Designing an antibody Fv against the regulator ImmR

The target is ImmR, a helix-turn-helix transcriptional regulator from Eubacteriales, or possibly one domain of it. Its sequence is: MTKLPERLRLLRKERHMTQAETAQAMEMVYITYRRYETGEREPDASTLVRMADFYQVTLDYLVGRSEKRS

The starting antibody Fv is: VH: EVQLVESGGGLVKPGGSLRLSCAASGFTVGDYHMHWVRQTPEKRLEWVATIYKEIGPKYFPDSVKGRFTISRDNAKNSLYLQMNSLRAEDTAVYYCARVSIEKTPDGWRLNVVWGQGTTVTVSS VL: DIVMTQTPLSLSVTPGQPASISCKSSQRLLDGDGLTYLNWYLQKPGQSPQLLIYYASNRESGVPDRFSGSGSGTDFTLKISRVEAEDVGVYYCMQSLILPYTFGGGTKVEIK

Predicted complex (target, then binder):
């Protein structure tokens, strides 16, 4: 289990967005995004890159291999 | 103190254009999601534009999509709404708004700031 | 778009009597974070809208405790336990779950 679920929740809450708004902004199905935040589902590599680009953070930060966002 | 002051409203003919401004004070506009909300003469409230703080995507409902654009100028601490191809149904009071959630010791608190509004009338 | 249906369209209330306003949404307003994104606003004559209630039941700072919000899912209610002259205006429910945020049609509250 990576740190992705908790990093997604942290980044979303910092931007004051709902899960529904976040899914909308990332062009994702709501239930799929929600499952990424709970850890019930893991994204494929292209989805992970889209998330990193959306939040403007590194992949290493997003998955928990680094504490540095950039 | 936190303030939002709208300007640029007026009378314009159908098909015309108008640019609304929102001057912010007491905070940096680039640090928040910013919005435009309008109130029609029938007193209906409609959310018409949103710009997210860090990522910049702009949202518009179908009623104004393709006709309205939203922008900010961080140097002037101002938000803008460019309205093109105006129609009679765009007649409204336009409000600038800041909507955010703030962490408190007891949890999270909704924080909403509205301006006073500026009137746009679209009429022959 | 989420449709917000507000009833009644108007209320004429004797001072000191209760008032109740209903709001129904076309879909659930509960997000995966456990919060319900339903808000209530009051627009007093000549003023911009002011927030009364957020997350369905939380009173905004400075809002008197005679205002209370309740409901979950798609059915929501604003109650005023004792209407006062200063409560006159138009009340709106509003969803902030997903863009575009949408408002109910409004309920005008008057003193008779």

The site centres on a target loop, His16 to Thr18, and its flanking helices, which present Arg15, Gln19, Ala20, Glu21 and Gln24, with Tyr30 nearby. At the start, the heavy chain covers Glu14 to Met17, and the light chain takes over from Thr18. Antibody residues carry H: for heavy or L: for light, target residues have no prefix, and numbering is sequential along each chain. All structures and binding effects here are predicted by computer, not measured in a laboratory.

1. Problem: What happens on changing H:Pro57 to Tyr in CDR-H2? Solution: The design ranks better and becomes the running best. Proline has no steady contact with the target, whereas tyrosine rests against Ala25. Alanine's small side chain probably leaves room for a ring to lie along the helix.

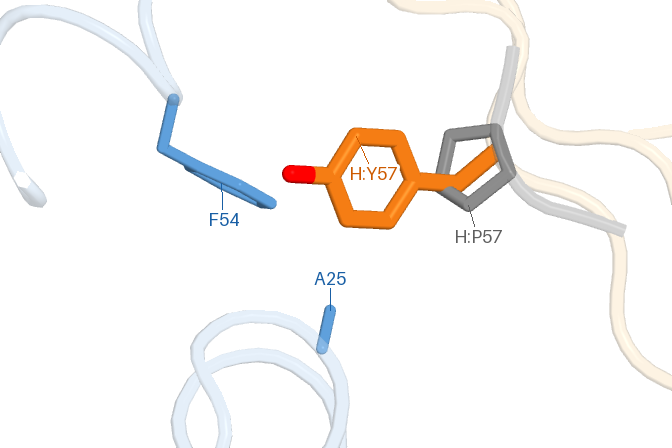
H:Pro57 to Tyr with target Ala25 and Phe54, showing the old side chain in gray, the new one in orange and target residues in blue. These views use one predicted model apiece and draw its polar contacts as dashes; a bond that most other predictions lack is treated as absent in the text.

2. Problem: How do L:Gly32 to Lys in CDR-L1, with L:Leu99 to Phe and L:Tyr101 to Ile in CDR-L3, fare together? Solution: They rank far worse and are dropped. Beforehand, the L:Gly32 backbone hydrogen-bonds to Gln19 and Tyr30, the L:Leu99 backbone to Gln24, and L:Tyr101 to Glu21. The variant cannot be placed reliably on the target, so this trial alone cannot apportion the damage.

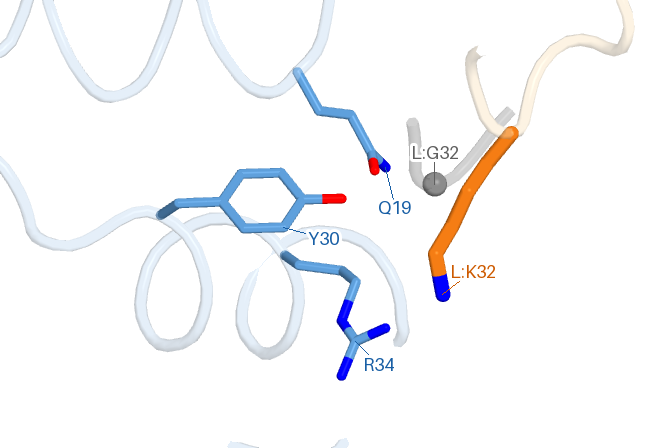
L:Gly32 to Lys with target Gln19, Tyr30 and Arg34.

3. Problem: What follows from H:Ile101 to Arg, H:Asp106 to Ser and H:Leu110 to Pro, all in CDR-H3? Solution: The set is predicted to be advantageous, and all three are carried forward. Where isoleucine only grazes His16, arginine lies against it and forms a salt bridge with Glu21. H:Trp108 also meets His16, while H:106 and H:110 have no steady target contact before or after. Charge pairing is a plausible cause, but a reshaped loop could also contribute.

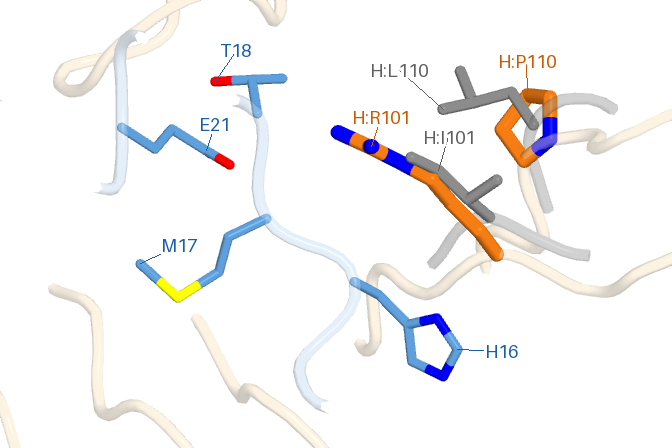
H:Ile101 to Arg and H:Leu110 to Pro with target His16, Met17, Thr18 and Glu21.

4. Problem: What does H:Ile55 to Asn do in CDR-H2? Solution: It ranks worse, so isoleucine stays. Isoleucine packs against Phe54, whereas asparagine hydrogen-bonds to that residue's backbone and engages Gln56. H:Lys53 loses its contacts with Glu14 and Arg15, although H:His33 gains packing against Arg15. The new polar bonds apparently fail to repay these losses, perhaps because water competes for them.

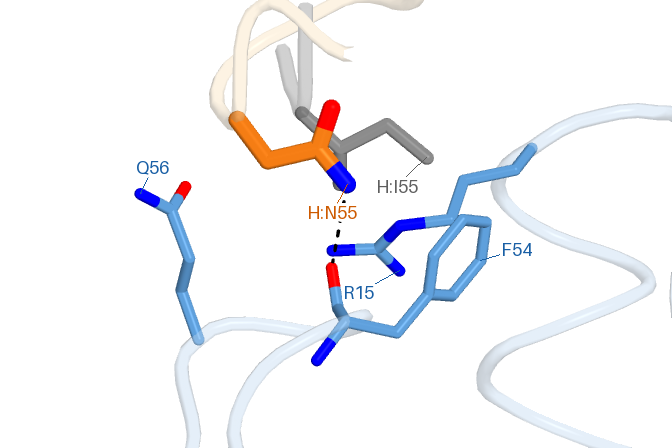
H:Ile55 to Asn with target Arg15, Phe54 and Gln56.

5. Problem: What comes of H:Gly30 to Ile in CDR-H1, plus H:Tyr52 to Phe and H:Glu54 to Lys in CDR-H2? Solution: The combination is predicted to be damaging and is set aside. H:30 has no steady contact either way. Phenylalanine keeps the Met17 contact and adds Glu21, while L:Tyr101 stops packing there. Lysine gives up glutamate's salt bridge to Arg15 and puts like charges near each other, a likely source of the penalty.

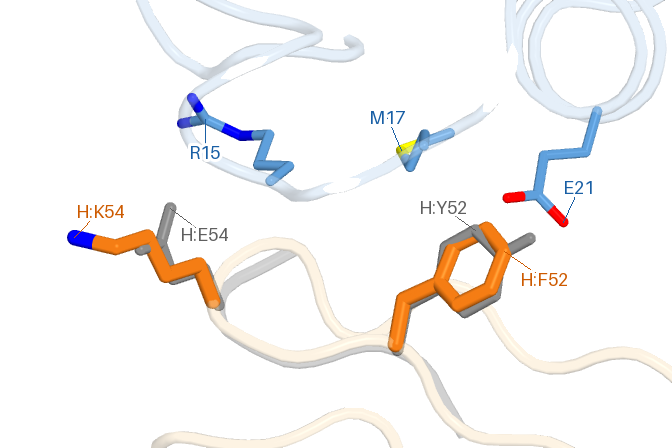
H:Tyr52 to Phe and H:Glu54 to Lys with target Arg15, Met17 and Glu21.

6. Problem: How does the design respond to H:Asn111 to Asp in CDR-H3? Solution: The substitution is predicted to be tolerated, ranking about the same, and is not adopted. Neither residue holds a contact with the target, which may be why the added charge matters little.

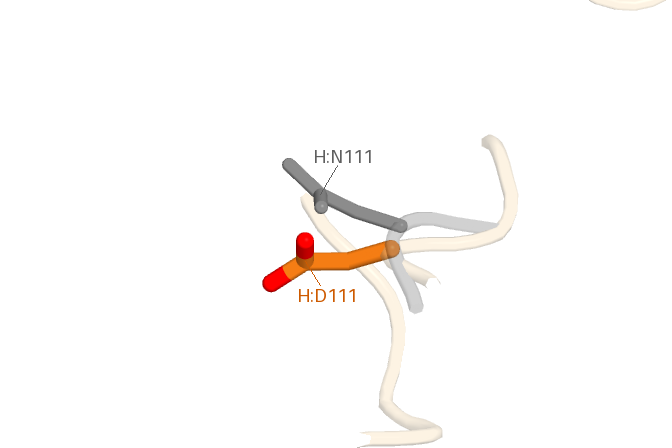
H:Asn111 to Asp, with no target residue near enough to draw.

7. Problem: What if H:Tyr52 to Phe and H:Ile55 to Asn accompany H:Val99 to Thr in CDR-H3? Solution: This ranks worse, and the running best stands. Either ring at H:52 touches Met17, and neither residue at H:99 engages the target. Asparagine still packs against Phe54 this time and bonds to its backbone, so the contacts show no obvious loss. Its result alone in trial 4 makes it the main suspect.

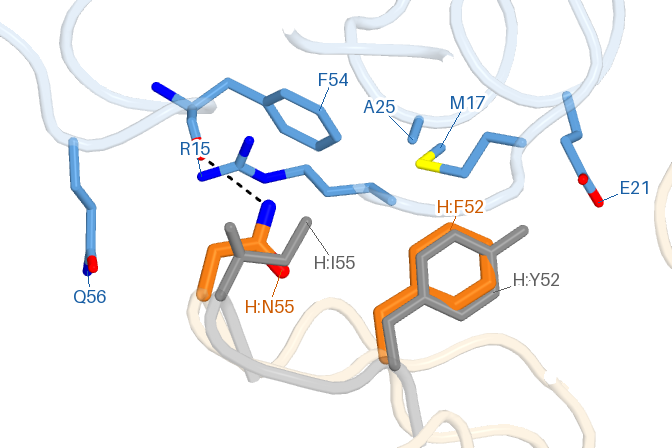
H:Ile55 to Asn and H:Tyr52 to Phe with target residues including Met17, Glu21 and Phe54.

8. Problem: Where do H:Lys53 to Met and H:Tyr57 to Pro in CDR-H2, with L:Ile98 to Gln in CDR-L3, leave the design? Solution: It ranks worse, and none is kept. Methionine stays against Arg15 but lacks lysine's hydrogen bond to the Glu14 backbone. Proline touches Phe54 in place of Ala25, and glutamine only brushes Ala20 and Gln24, which isoleucine covers. Several small losses may add up.

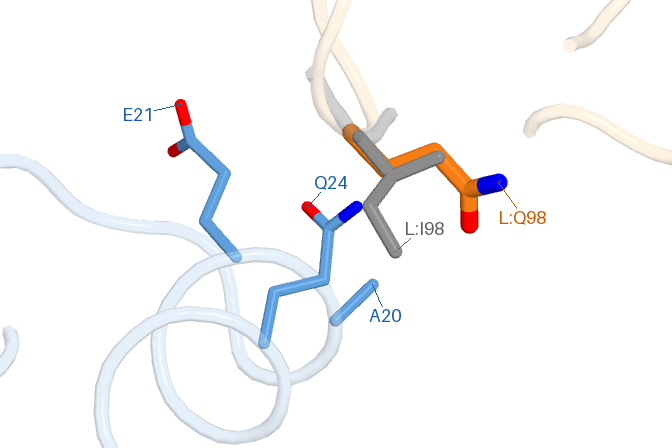
L:Ile98 to Gln with target Ala20, Glu21 and Gln24.

9. Problem: What is the effect of H:Ile55 to Pro and L:Ile98 to Gln with L:Asp31 to Arg in CDR-L1? Solution: The trio is predicted to be severely damaging and is discarded. In the running best, the isoleucines cover Phe54, Ala20 and Gln24, and aspartate hydrogen-bonds to the backbone of Gln19 and Ala20. These two residues begin a helix, where exposed amide groups generally welcome a negative side chain. Arginine would suit that spot poorly, though the variant has no dependable pose to inspect.

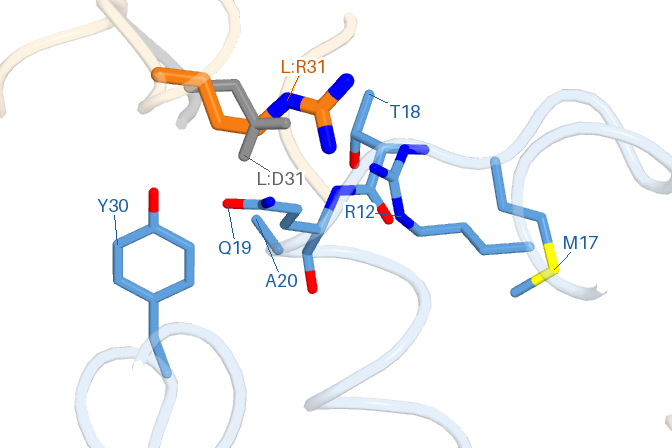
L:Asp31 to Arg, overlaid on the earlier design's pose, with target residues including Thr18, Gln19, Ala20 and Tyr30.

10. Problem: How does L:Tyr37 to Lys in CDR-L1 fare? Solution: It ranks far worse, and tyrosine remains. Lysine still touches Thr18, but L:Asp31 loses its packing against Gln19 and its bond to Ala20, and L:Gly32 loses its bond to Gln19. A new salt bridge from L:Asp33 to Arg12 and contact between H:Tyr59 and Gln24 do not compensate. The ring probably braces its loop against the helix end.

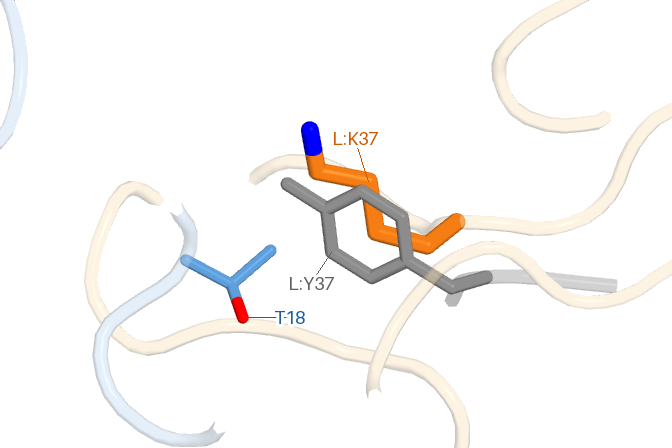
L:Tyr37 to Lys with target Thr18.

11. Problem: What results from combining H:Gly30 to Ile, H:Tyr52 to Phe and H:Val99 to Thr? Solution: The design ranks better, and all three enter the running best. Phenylalanine adds Glu21 to the existing Met17 contact, while H:30 and H:99 still lack steady contacts. H:His33 gains a hydrogen bond to the His16 backbone as H:Trp108 leaves His16. No substitution is isolated, but the overlap with trials 5 and 7 suggests that H:Lys54 and H:Asn55 are the liabilities there.

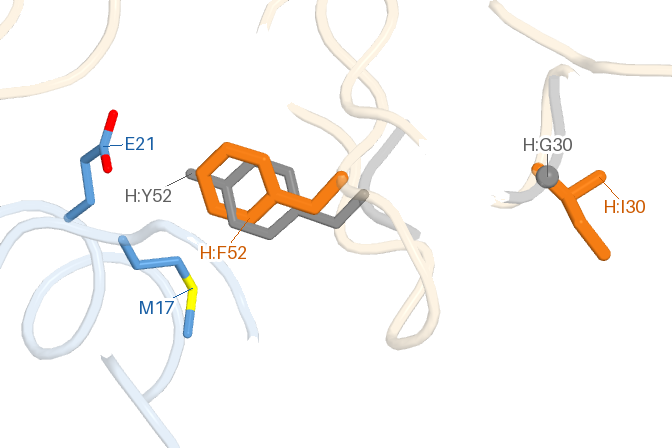
H:Tyr52 to Phe and H:Gly30 to Ile with target Met17 and Glu21.

12. Problem: What does L:Tyr101 to Ile do on its own? Solution: It is predicted to be highly damaging and is rejected. Tyrosine both hydrogen-bonds to Glu21 and lies against it, whereas the shorter isoleucine, with no hydroxyl, makes no lasting contact. H:His33 and H:Arg101 also lose their bonds to His16, suggesting that this tyrosine helps seat both chains.

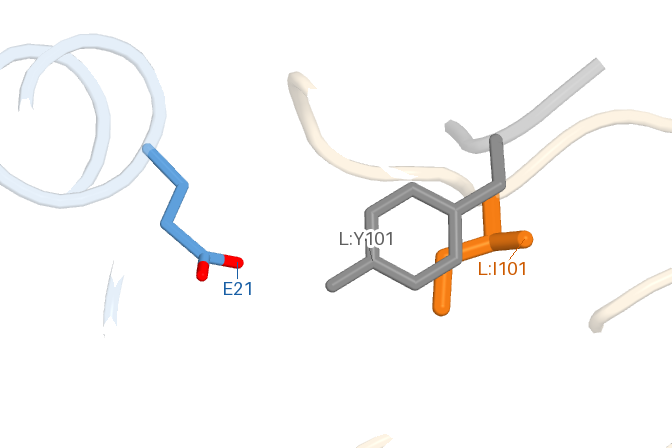
L:Tyr101 to Ile with target Glu21.

13. Problem: How does L:Asp31 to Ile compare with the running best? Solution: It ranks far worse, so aspartate is retained. Aspartate nestles against Thr18 and Gln19 and hydrogen-bonds to Tyr30 and to the backbone of Gln19 and Ala20. Isoleucine's side chain can accept no hydrogen bonds, and no convincing bound arrangement emerges. This single substitution supports the idea that capping the helix anchors the complex.

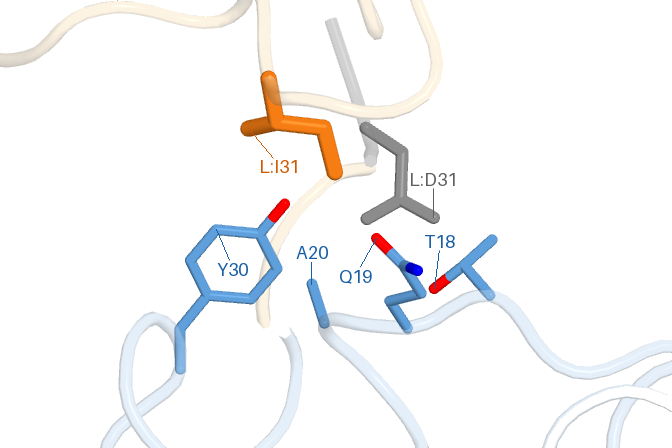
L:Asp31 to Ile with target Thr18, Gln19, Ala20 and Tyr30.

14. Problem: What happens with H:Ile55 to Glu and H:Tyr59 to Leu in CDR-H2, plus L:Leu99 to Phe? Solution: The variant ranks far worse and is not kept. Glutamate trades the Phe54 packing for a salt bridge with Arg15, while H:59 and L:99 keep their Gln24 contacts. H:Tyr57 shifts from Ala25 to Phe54, H:Phe52 leaves Glu21, and H:His33 loses its bond to His16. A charge at H:55 may pull the loop out of position, though the other substitutions could share the blame.

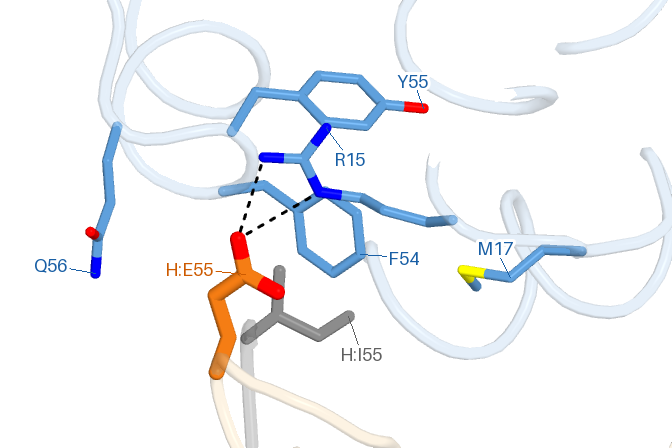
H:Ile55 to Glu with target residues including Arg15, Met17 and Phe54.

15. Problem: What comes of H:Tyr57 to Val alongside L:Asp31 to Arg and L:Asp33 to Gly in CDR-L1? Solution: Severe damage is predicted, and the running best is unchanged. The substitutions remove the ring on Ala25, the helix-capping carboxylate and an aspartate that only skims Arg12 and Gln19. The new pose is too uncertain to read, but trial 13 suggests that losing L:Asp31 could suffice.

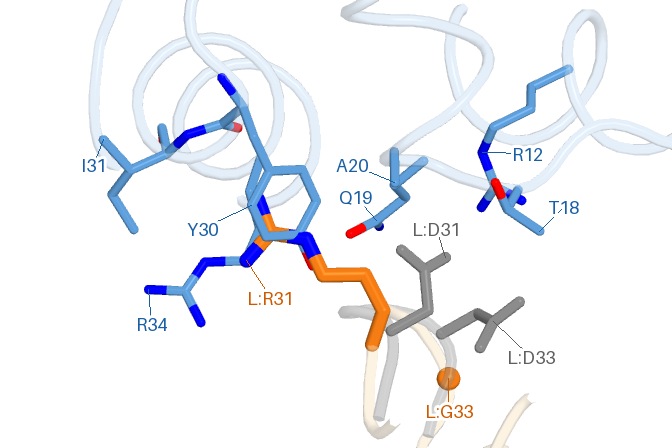
L:Asp31 to Arg and L:Asp33 to Gly, overlaid on the earlier design's pose, with target residues including Arg12, Gln19, Ala20 and Tyr30.

16. Problem: How do H:Arg101 to Asp, L:Asp31 to His and L:Gly32 to His fare? Solution: Together they rank far worse and are dropped. The original residues hold His16, Thr18 to Ala20, and Tyr30, while their replacements yield no trustworthy placement. Two histidines may crowd the helix end, and aspartate at H:101 may repel Glu21.

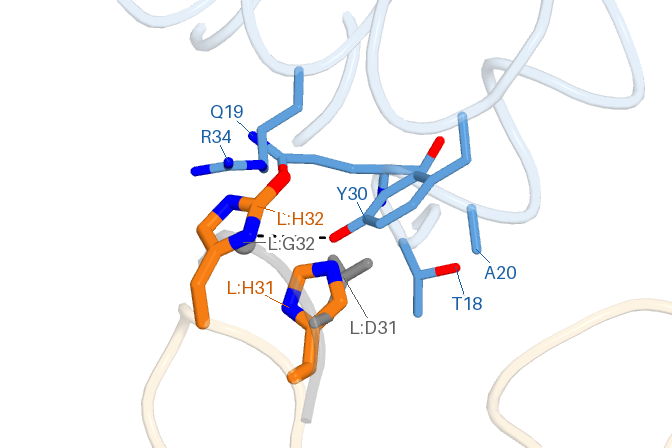
L:Asp31 to His and L:Gly32 to His with target Thr18, Gln19, Ala20, Tyr30 and Arg34.

17. Problem: What follows from H:Phe52 to Arg, H:Tyr59 to Thr and L:Asp31 to Leu? Solution: The set is predicted to be strongly damaging and is not adopted. It removes the rings that cover Met17, Glu21 and Gln24, along with the helix cap, and the variant's position is unresolved. Leucine probably fails at L:31 as isoleucine does, by offering no side-chain acceptor.

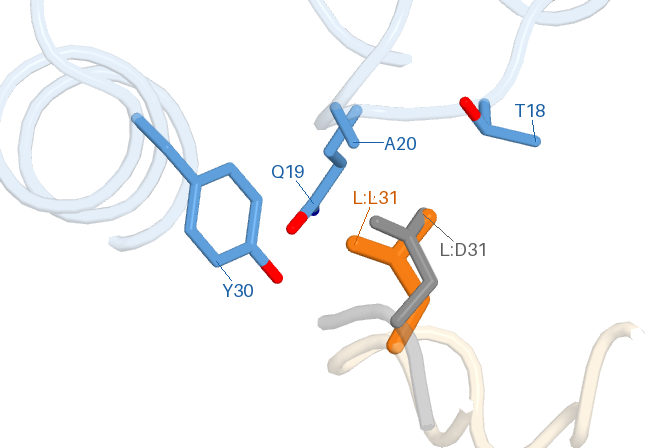
L:Asp31 to Leu, overlaid on the earlier design's pose, with target Thr18, Gln19, Ala20 and Tyr30.

The overall best is the design from trial 11, which ranks far better than the start and has a confidently predicted interface. It carries H:Gly30 to Ile, H:Tyr52 to Phe, H:Pro57 to Tyr, H:Val99 to Thr, H:Ile101 to Arg, H:Asp106 to Ser and H:Leu110 to Pro. Its sequence is: VH: EVQLVESGGGLVKPGGSLRLSCAASGFTVIDYHMHWVRQTPEKRLEWVATIFKEIGYKYFPDSVKGRFTISRDNAKNSLYLQMNSLRAEDTAVYYCARTSREKTPSGWRPNVVWGQGTTVTVSS VL: DIVMTQTPLSLSVTPGQPASISCKSSQRLLDGDGLTYLNWYLQKPGQSPQLLIYYASNRESGVPDRFSGSGSGTDFTLKISRVEAEDVGVYYCMQSLILPYTFGGGTKVEIK

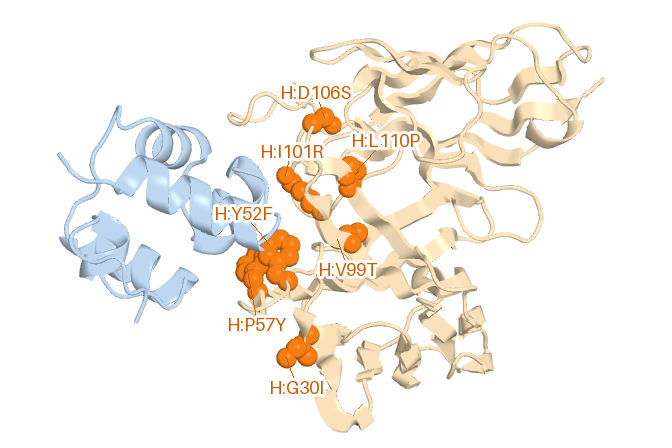
The whole final complex, with the target pale blue, the binder pale orange and side chains that differ from the start as orange spheres.

Against this target, the predictions favor preserving the light chain's polar grip: aspartate at L:31 for the helix starting at Gln19, tyrosine at L:37 against Thr18, and tyrosine at L:101 for Glu21. Glycine at L:32 and isoleucine at L:98 also appear to fit, although they are changed only in combinations. L:97 and L:99 supply backbone hydrogen bonds to Thr18 and Gln24.

On the heavy chain, the predictions favor tyrosine at H:57 over Ala25 and a hydrophobic isoleucine at H:55 against Phe54. With less certainty, they favor phenylalanine at H:52 on Met17 and Glu21, glutamate at H:54 opposite Arg15, and arginine at H:101 on His16, though its salt bridge to Glu21 is absent from the final model. They disfavor replacing the L:31 carboxylate with a hydrophobic or basic side chain, removing either of those light-chain tyrosine rings, and making H:55 polar, even when that adds a hydrogen bond or salt bridge.